# Changing an antibody Fv against a PC4 domain protein

Our target is a transcriptional coactivator p15 (PC4) C-terminal domain-containing protein from Alphaproteobacteria.

Here is its sequence: MSNSIPIAVVEKNRTEEVRISLDVMHGRRLFNTRVYYEVGDGTKRPGKAGLALRLECLESFAEAVTSALMTARAKGYLK

And here is the starting Fv, numbered sequentially along each chain: VH: EVQLVESGGGLVKPGGSLKLSCTASGFTFSDYRFSWVRQTPEKRLEWVAFISFDGGNTYYPDTVKGRFTISRDNAENTLYLQMSSLKSEDTAIYYCARNKHSHFTYWGLGTTLTVSS VL: DIQMTQSPSSLSASLGGRVTITCKASQDIQSDVAWYQHKPGKGPRLLIHYGRLIKPGIPSRFSGSGSGRDYSFSISNLEPEDVATYYCLQTYNRPSFGAGTKLELK

In silico complex, binder last:
């Protein structure tokens, strides 16, 4: 049985989205991101693009992403 | 504000034809894909048509394939459903729906088709 | 096609109570499930998508859970405005709905 906990969906573009979840692989909980793309009939399928991190890496990853966001704001790259 | 307004429903005899319209406002119409979904008298919801951003791809379930045609006019912000060879089983409230994030985020109020002798 | 088996078909509950509706998919749909509220004379209203993500503006007393083939939707602290029919929807592939659950208040 799948033991995935859905966390968020981030729109990437009109036909792609990034799905964020807490998954289980080999008995370990992982932070997972994966690009899903639309096929011709409107359904979504997982692509090759993604990142899975062990939970002990998650805090460091979140801090790095937050730093990128704050830098982008300071430089005026965000609306 | 996102608005979807269906029109064109009515009473039609079996074998007849009818064209539904859905006028959209409050968003950039050409940025979105659309579907038609119907509610039967038994209160079941059934997806009946899908159209891509530019109208280049359309899809239908087998129950309506060959009889229904979805189309769009991006210049007029309007979605259409042309229905032909109508059957009593097609009696339903027809909704237009905007697709987003693999689901239908906004729906109209519906327009009623009744197919009866 | 993926079948969504929704249960119960109807239920009755008291104001302030809690109800749970389930949908079982005929295959793993990887949380590609949404929940809709439908009242007569209105279009369906999206409540939950991606299994448990509540749409902005929807009260937090609505919740979703589940994985694989088995999904649940709950309403806590029931209010009179919650009288409606509720549907699950899978969008893993060509969309298909559960048969619906009519909620009434005692």
């Amino acid at each position: 049985m799948s033991n995935s906990i859905p966390i968020a969906v981030v729109e990437k573009n009109r036909t792609e989205e990034v799905r964020i979840s807490l998954d289980v692989m080999h008995g370990r909980r992982l932070f997972n991101t994966r690009v899903y793309y639309e096929v011709g009939d409107g359904t979504k399928r997982p692509g090759k693009a993604g990142l899975a991190l062990r939970l002990e890496c998650l805090e460091s990853f979140a801090e790095a992403v937050t730093s990128a966001l704050m830098t982008a704001r300071a430089k005026g790259y965000l609306k | 504000e996102v608005q979807l307004v269906e029109s064109g429903g009515g009473l039609v005899k079996p074998g007849g034809s009818l064209k539904l319209s859905c006028t959209a406002s409050g968003f950039t119409f050409s940025d979105y894909r659309f579907s038609w979904v119907r509610q039967t008298p038994e209160k079941r919801l059934e997806w009946v048509a899908f159209i891509s951003f530019d109208g280049g791809n359309t899809y239908y379930p087998d129950t309506v394939k060959g009889r229904f045609t979805i189309s769009r006019d991006n210049a007029e912000n309007t979605l259409y459903l042309q229905m032909s060879s109508l059957k009593s089983e097609d009696t339903a409230i027809y909704y237009c729906a905007r697709n987003k994030h693999s689901h239908f985020t906004y729906w109209g109020l519906g327009t009623t088709l009744t197919v009866s002798s | 096609d993926i079948q969504m088996t929704q249960s119960p078909s109807s239920l009755s509950a008291s104001l302030g109570g809690r109800v749970t509706i389930t949908c079982k998919a005929s295959q793993d749909i990887q949380s590609d499930v949404a929940w809709y509220q439908h009242k007569p004379g209105k279009g369906p209203r999206l409540l939950i998508h991606y299994g448990r993500l509540i749409k902005p503006g929807i009260p937090s007393r609505f919740s979703g859970s589940g994985s694989g083939r088995d999904y649940s939707f709950s309403i806590s602290n029931l209010e009179p405005e919650d009288v409606a029919t509720y549907y699950c929807l899978q969008t893993y592939n060509r969309p298909s709905f559960g048969a619906g659950t009519k909620l009434e208040l005692k």

Every structure and binding effect you will meet is a model's prediction, not an experimental finding.

## Heavy p.Phe53Gln and p.Ser102Tyr

We begin in the heavy chain. Phe53, in CDR-H2, rests against target Arg14 and Thr15, while Ser102, in CDR-H3, grazes target Lys44. This mutant is predicted to bind worse, so we keep the starting design.

Tyr102 reaches target Glu38 and Lys44, but Gln53 finds no lasting partner. Losing the ring at 53 may outweigh the gain.

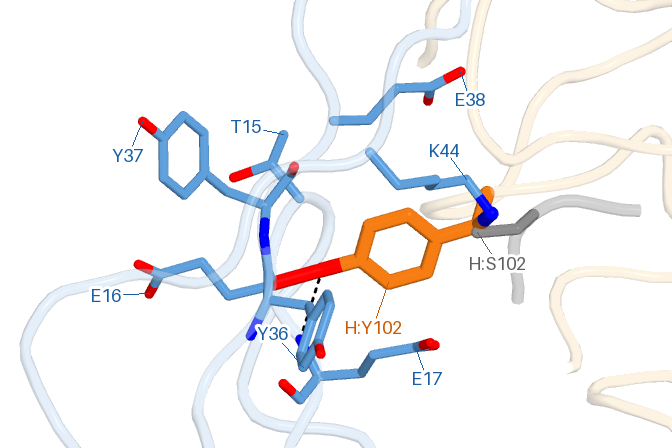
Heavy p.Ser102Tyr, old side chain gray and new orange, with target residues including Glu38 and Lys44 in blue. The close-ups each come from a single predicted structure, whose polar contacts are dashed; some don't hold up in repeat predictions, and the text doesn't count them.

## Light p.Asn93Arg and p.Arg94Gly

In CDR-L3, both old residues brush target Thr43, and Arg94 also skims target Asp41. The pair is computed to be favorable, giving us the best design so far.

Arg93 lies against target Arg45 despite their like charges, and Gly94 makes a backbone hydrogen bond to target Asp41. Heavy His101 also gains a hydrogen bond to target Glu17. Glycine's flexibility may let the loop settle closer.

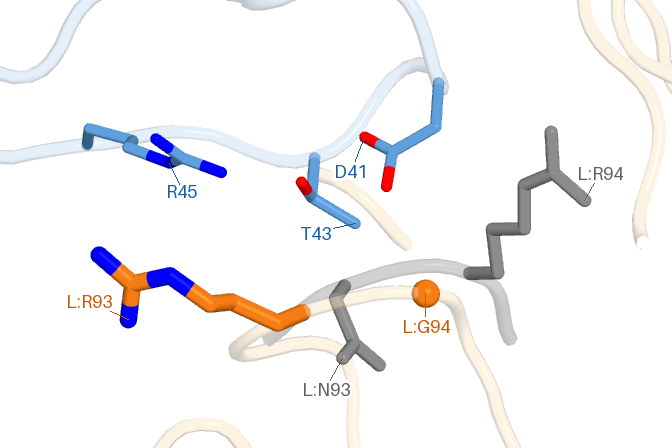
Light p.Asn93Arg and p.Arg94Gly with target Asp41, Thr43 and Arg45.

## Heavy p.Ser30Gln, light p.Ser31Trp and p.Asp32Lys

Heavy Ser30 makes a backbone hydrogen bond to target Arg14. In CDR-L1, Ser31 grazes target Ser4 and Pro6, and Asp32 forms a salt bridge with target Arg19. By the model, this mutant is far less likely to bind, and we drop it.

No reliable pose emerges. Putting a positive charge opposite Arg19 is a plausible cause, though no change is isolated.

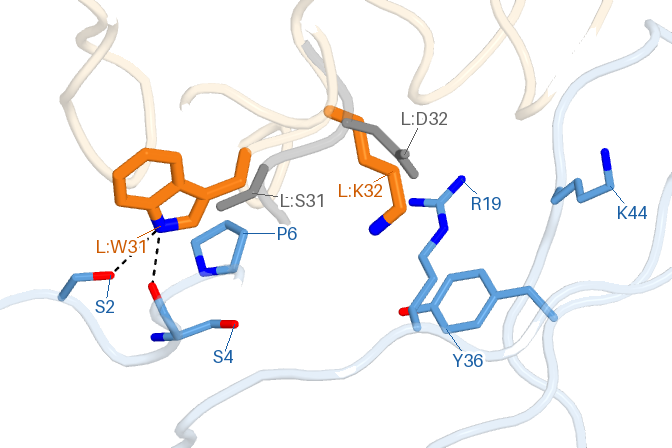
Light p.Ser31Trp and p.Asp32Lys with target Ser4, Pro6 and Arg19.

## Light p.Tyr50Asp and p.Arg52Lys

Now to CDR-L2. Tyr50 covers target Pro6, Val9 and Arg19, while Arg52 lies along target Ile5 and Pro6, hydrogen bonding to the proline's backbone. These changes are predicted to weaken binding greatly and are discarded.

The model cannot place this mutant with confidence. Aspartate probably suits that largely nonpolar strand surface poorly, and lysine keeps arginine's charge without its geometry.

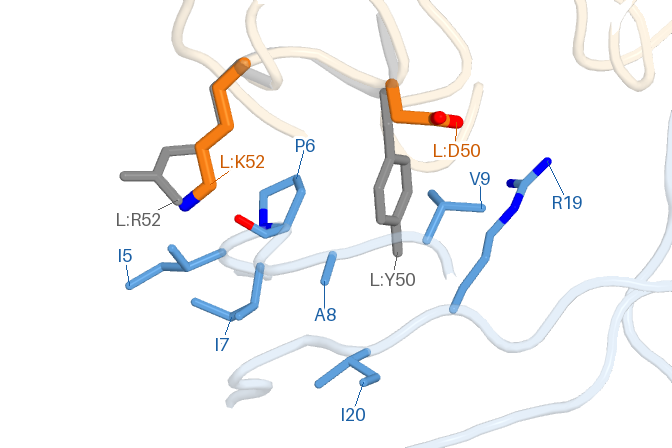
Light p.Tyr50Asp and p.Arg52Lys laid onto the earlier pose, with target Ile5, Pro6, Val9 and Arg19.

## Heavy p.Phe50Lys and p.Phe53Pro, light p.Ser31Leu

In CDR-H2, Phe50 sits against target Gly40, Asp41 and Gly42, and Phe53 against target Arg14 and Thr15. Light Ser31 skims target Ser4 and Pro6. The mutant is predicted to bind far worse, so we move on without it.

Its pose is uncertain, but removing both rings may leave two target loops unsupported.

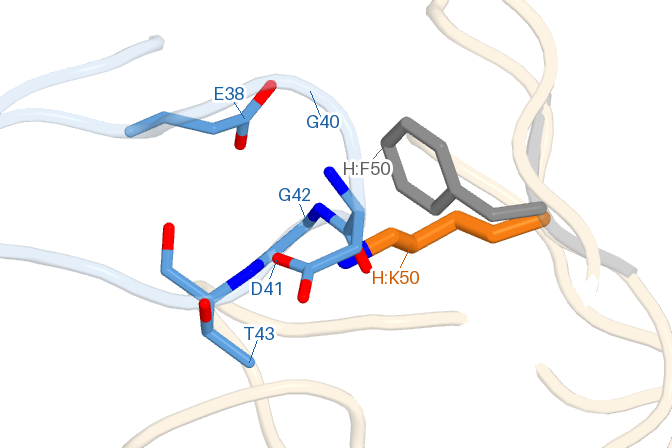
Heavy p.Phe50Lys laid onto the earlier pose, with target Gly40, Asp41 and Gly42.

## Heavy p.Phe50Tyr and p.Tyr59Leu, light p.Arg93Tyr

Heavy Phe50 and Tyr59 both meet the target's Asp41 loop, and light Arg93 meets target Arg45. This combination is computed to be unfavorable and is set aside.

Leu59 still touches the loop, but Tyr50 loses its hold and Tyr93 makes only glancing contact. Heavy His101 also loses its hydrogen bond to target Glu17, which may contribute.

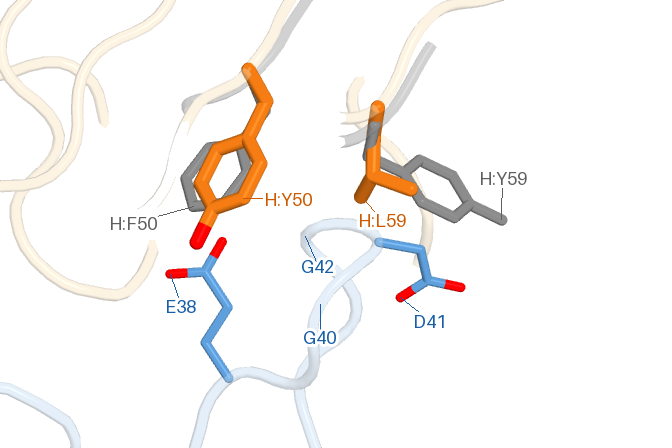
Heavy p.Phe50Tyr and p.Tyr59Leu with target Gly40, Asp41 and Gly42.

## Heavy p.Phe53Tyr and p.Asn99Ile, light p.Pro95Arg

Heavy Phe53 contacts target Arg14 and Thr15, heavy Asn99 has no regular target partner, and Pro95, in CDR-L3, leans on target Thr43. Together the changes are predicted to strengthen binding, and we carry all three forward.

Tyr53 hydrogen bonds to the backbone of target Arg14, and Arg95 to that of target Asp41 and Gly42. Ile99 stays out of contact. Exposed loop carbonyls plausibly welcome such hydrogen bond donors.

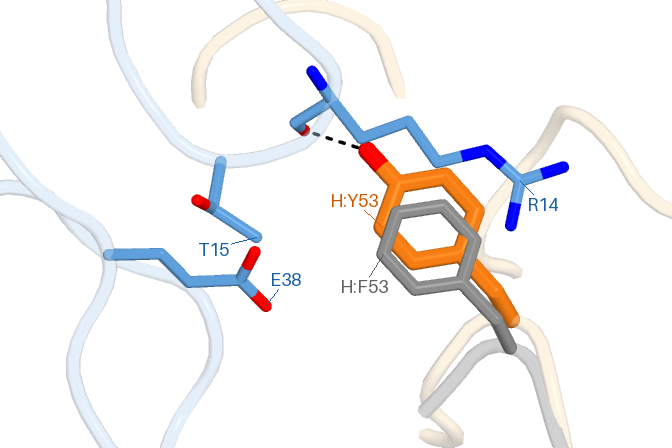
Heavy p.Phe53Tyr with target Arg14, Thr15 and Glu38.

## Heavy p.Ser102Tyr, light p.Asp32Gly and p.Arg52Tyr

Heavy Ser102 skims the target around Lys44, light Asp32 pairs with target Arg19, and light Arg52 holds target Ile5 and Pro6. The model makes this mutant far less likely to bind, and the best design so far stands.

We have no trustworthy pose, though giving up both a salt bridge and a hydrogen bond is probably costly.

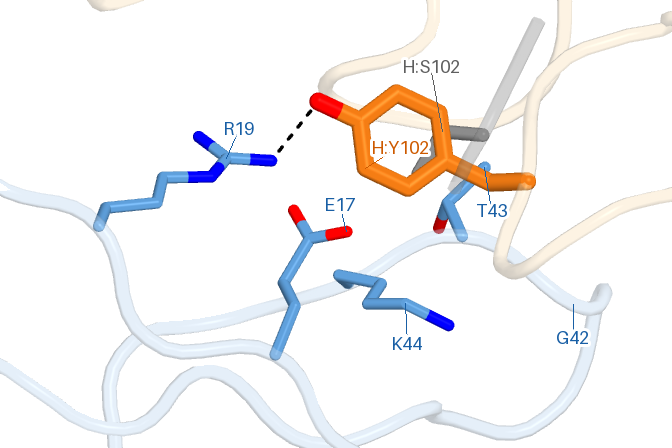
Heavy p.Ser102Tyr with target Glu17, Arg19 and Lys44.

## Heavy p.Asp31Glu, light p.Arg95Asp

Asp31, in CDR-H1, forms a salt bridge with target Arg14, while light Arg95 bonds to the target backbone at Asp41 and Gly42. Changing both is computed to be strongly unfavorable, so neither change stays.

Glu31 touches Arg14 without the salt bridge, and Asp95 loses contact. A short carboxylate cannot donate those hydrogen bonds, and target Asp41 may repel it.

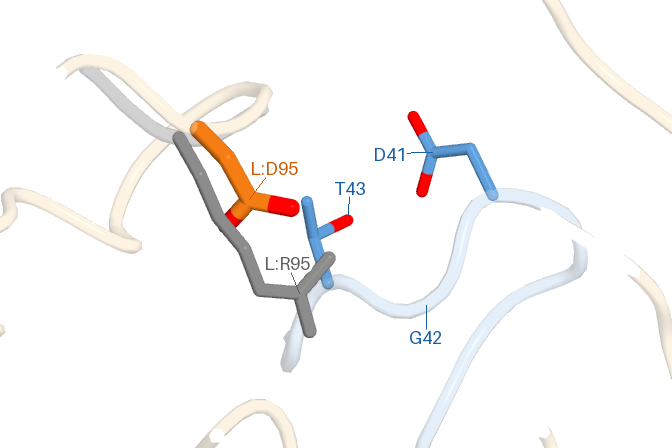
Light p.Arg95Asp with target Asp41, Gly42 and Thr43.

## Heavy p.Tyr32Lys, light p.Thr91Val

Tyr32, in CDR-H1, has no persistent target contact, and Thr91, in CDR-L3, just reaches target Thr43. This mutant is predicted to bind better and becomes the best design so far.

Neither new residue gains a contact, so there is no direct explanation. Elsewhere, heavy His101 gains target Glu11, and heavy Arg33 replaces heavy Tyr53 in bonding to the backbone of target Arg14.

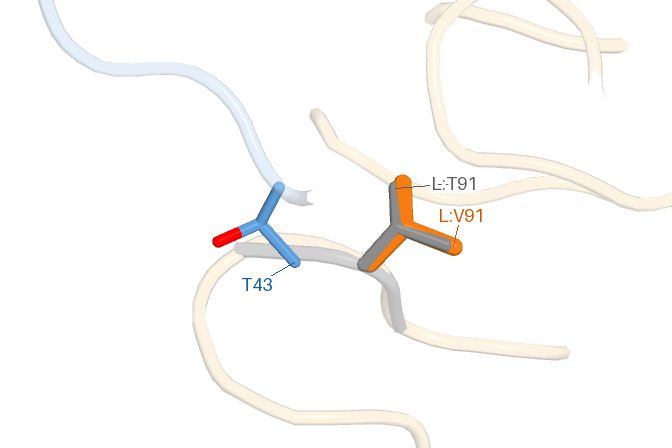
Light p.Thr91Val with target Thr43.

## Heavy p.Phe50Tyr, light p.Arg52Val and p.Val91Gln

Heavy Phe50 rests on target Asp41 and Gly42, light Arg52 holds target Ile5 and Pro6, and light Val91 brushes target Thr43. Binding is predicted to weaken, and we leave these changes behind.

Tyr50 adds a hydrogen bond to target Glu38, and Gln91 remains peripheral. But Val52 loses Ile5 and the backbone bond, and heavy His101 loses target Glu17. Those losses probably dominate.

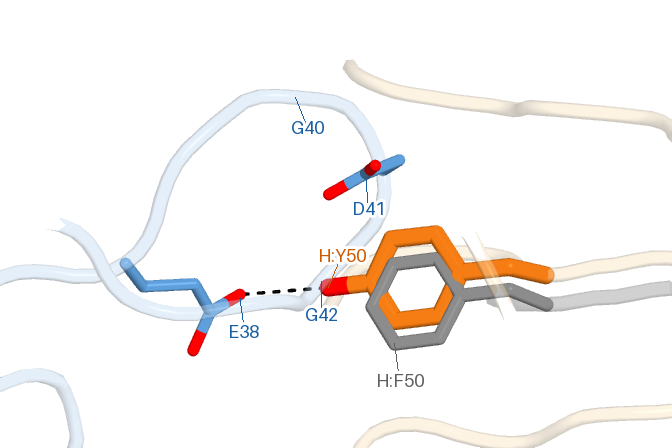
Heavy p.Phe50Tyr with target Glu38, Asp41 and Gly42.

## Heavy p.Ser102Asn, light p.Arg93Gly and p.Arg95Asn

Heavy Ser102 and light Arg93 only skim the target around Thr43, whereas light Arg95 bonds to target Asp41 and Gly42. Predicted to bind far worse, this mutant is dropped.

Asn102 gains a hydrogen bond to the backbone of target Lys44, but Asn95 loses contact, probably because it is too short. Heavy Asp31 also loses its salt bridge.

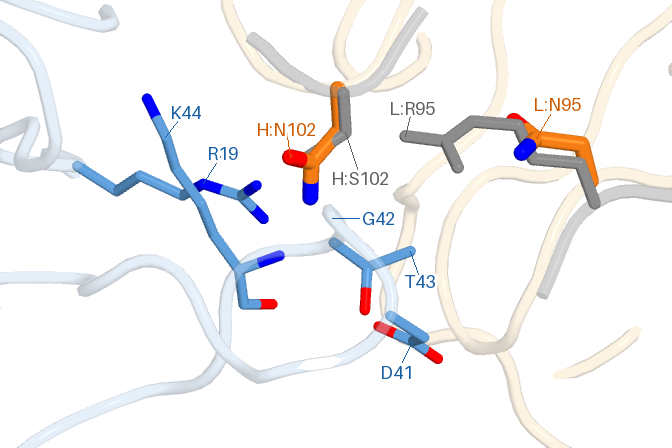
Heavy p.Ser102Asn and light p.Arg95Asn with target Asp41, Gly42, Thr43 and Lys44.

## Heavy p.Arg33Gly and p.His103Ser, light p.Ser31His

Arg33, in CDR-H1, forms a salt bridge with target Glu38 and bonds to the backbone of target Arg14. Heavy His103 has no lasting contact, and light Ser31 grazes target Ser4 and Pro6. By the model, this mutant is more likely to bind, and we keep it.

Gly33 and Ser103 hold nothing on the target, but His31 nestles against Ser4 and Pro6 and hydrogen bonds to the Ser4 backbone. That may compensate for the lost arginine, though we cannot separate the changes.

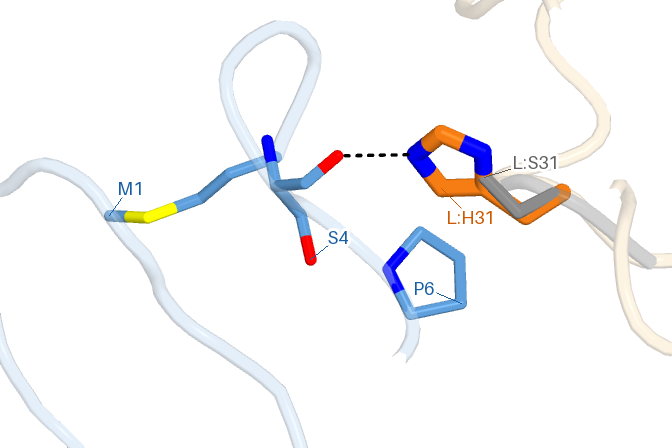
Light p.Ser31His with target Met1, Ser4 and Pro6.

## Heavy p.Tyr59Leu, light p.Arg52Phe

Heavy Tyr59 covers target Gly40 and Asp41, and light Arg52 still holds target Ile5 and Pro6. The pair is computed to be highly unfavorable and is not kept.

Leu59 retains only Asp41, and Phe52 only Pro6. Phenylalanine cannot supply arginine's hydrogen bond, which is likely part of the cost.

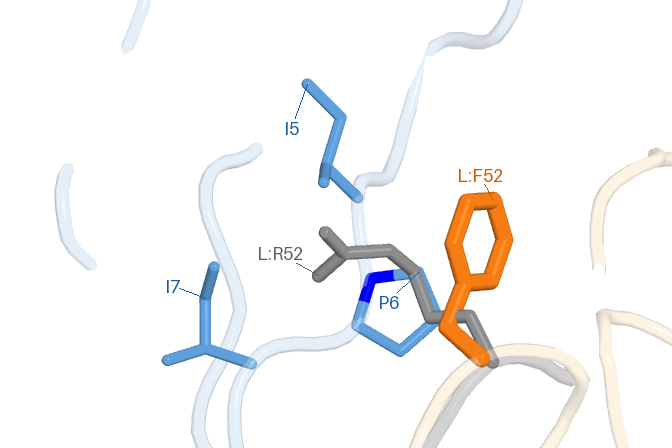
Light p.Arg52Phe with target Ile5, Pro6 and Ile7.

## Heavy p.Tyr59Met, light p.Val91Leu and p.Arg95Asn

Heavy Tyr59 meets target Gly40 and Asp41, light Val91 brushes target Thr43, and light Arg95 bonds to the target backbone nearby. These changes are predicted to weaken binding sharply, so we discard them.

Met59 preserves its contacts and Leu91 sits closer against Thr43, yet Asn95 loses the backbone bonds. Once more, that loss is the likeliest explanation.

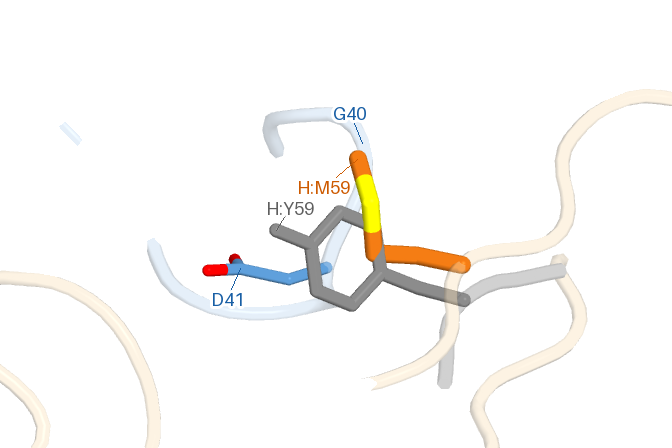
Heavy p.Tyr59Met with target Gly40 and Asp41.

## What this target wants

The overall best design carries heavy p.Tyr32Lys, p.Arg33Gly, p.Phe53Tyr, p.Asn99Ile and p.His103Ser, with light p.Ser31His, p.Thr91Val, p.Asn93Arg, p.Arg94Gly and p.Pro95Arg. It is predicted to bind far better than the start, through a confidently modelled interface.

Here is its sequence: VH: EVQLVESGGGLVKPGGSLKLSCTASGFTFSDKGFSWVRQTPEKRLEWVAFISYDGGNTYYPDTVKGRFTISRDNAENTLYLQMSSLKSEDTAIYYCARIKHSSFTYWGLGTTLTVSS VL: DIQMTQSPSSLSASLGGRVTITCKASQDIQHDVAWYQHKPGKGPRLLIHYGRLIKPGIPSRFSGSGSGRDYSFSISNLEPEDVATYYCLQVYRGRSFGAGTKLELK

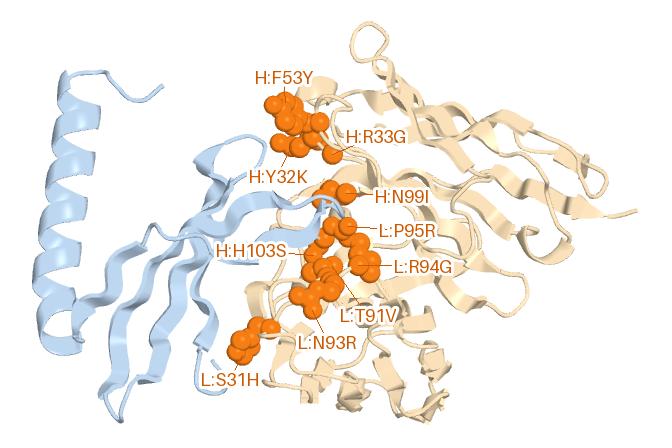
The final complex, target pale blue and binder pale orange, with side chains that differ from the start as orange spheres.

So what should you take away? The predictions favor hydrogen bond donors that reach the target's backbone: light His31 at Ser4, light Arg52 at Pro6, and light Arg95 at Asp41 and Gly42, beside a flexible light Gly94.

They favor aromatic cover from light Tyr50 over the target's strands, heavy Tyr53 at its Arg14 loop, and heavy Phe50 and Tyr59 at its Asp41 loop. Polar partners complete the modelled interface: heavy Asp31 with target Arg14, light Asp32 with target Arg19, heavy Lys32 with target Glu11, and heavy His101 with target Glu17.

Because the changes came in groups, each residue's role is an inference. Still, the predictions argue against replacing light Asp32, Arg52 or Arg95, or removing those aromatic rings, even when a new contact appears elsewhere.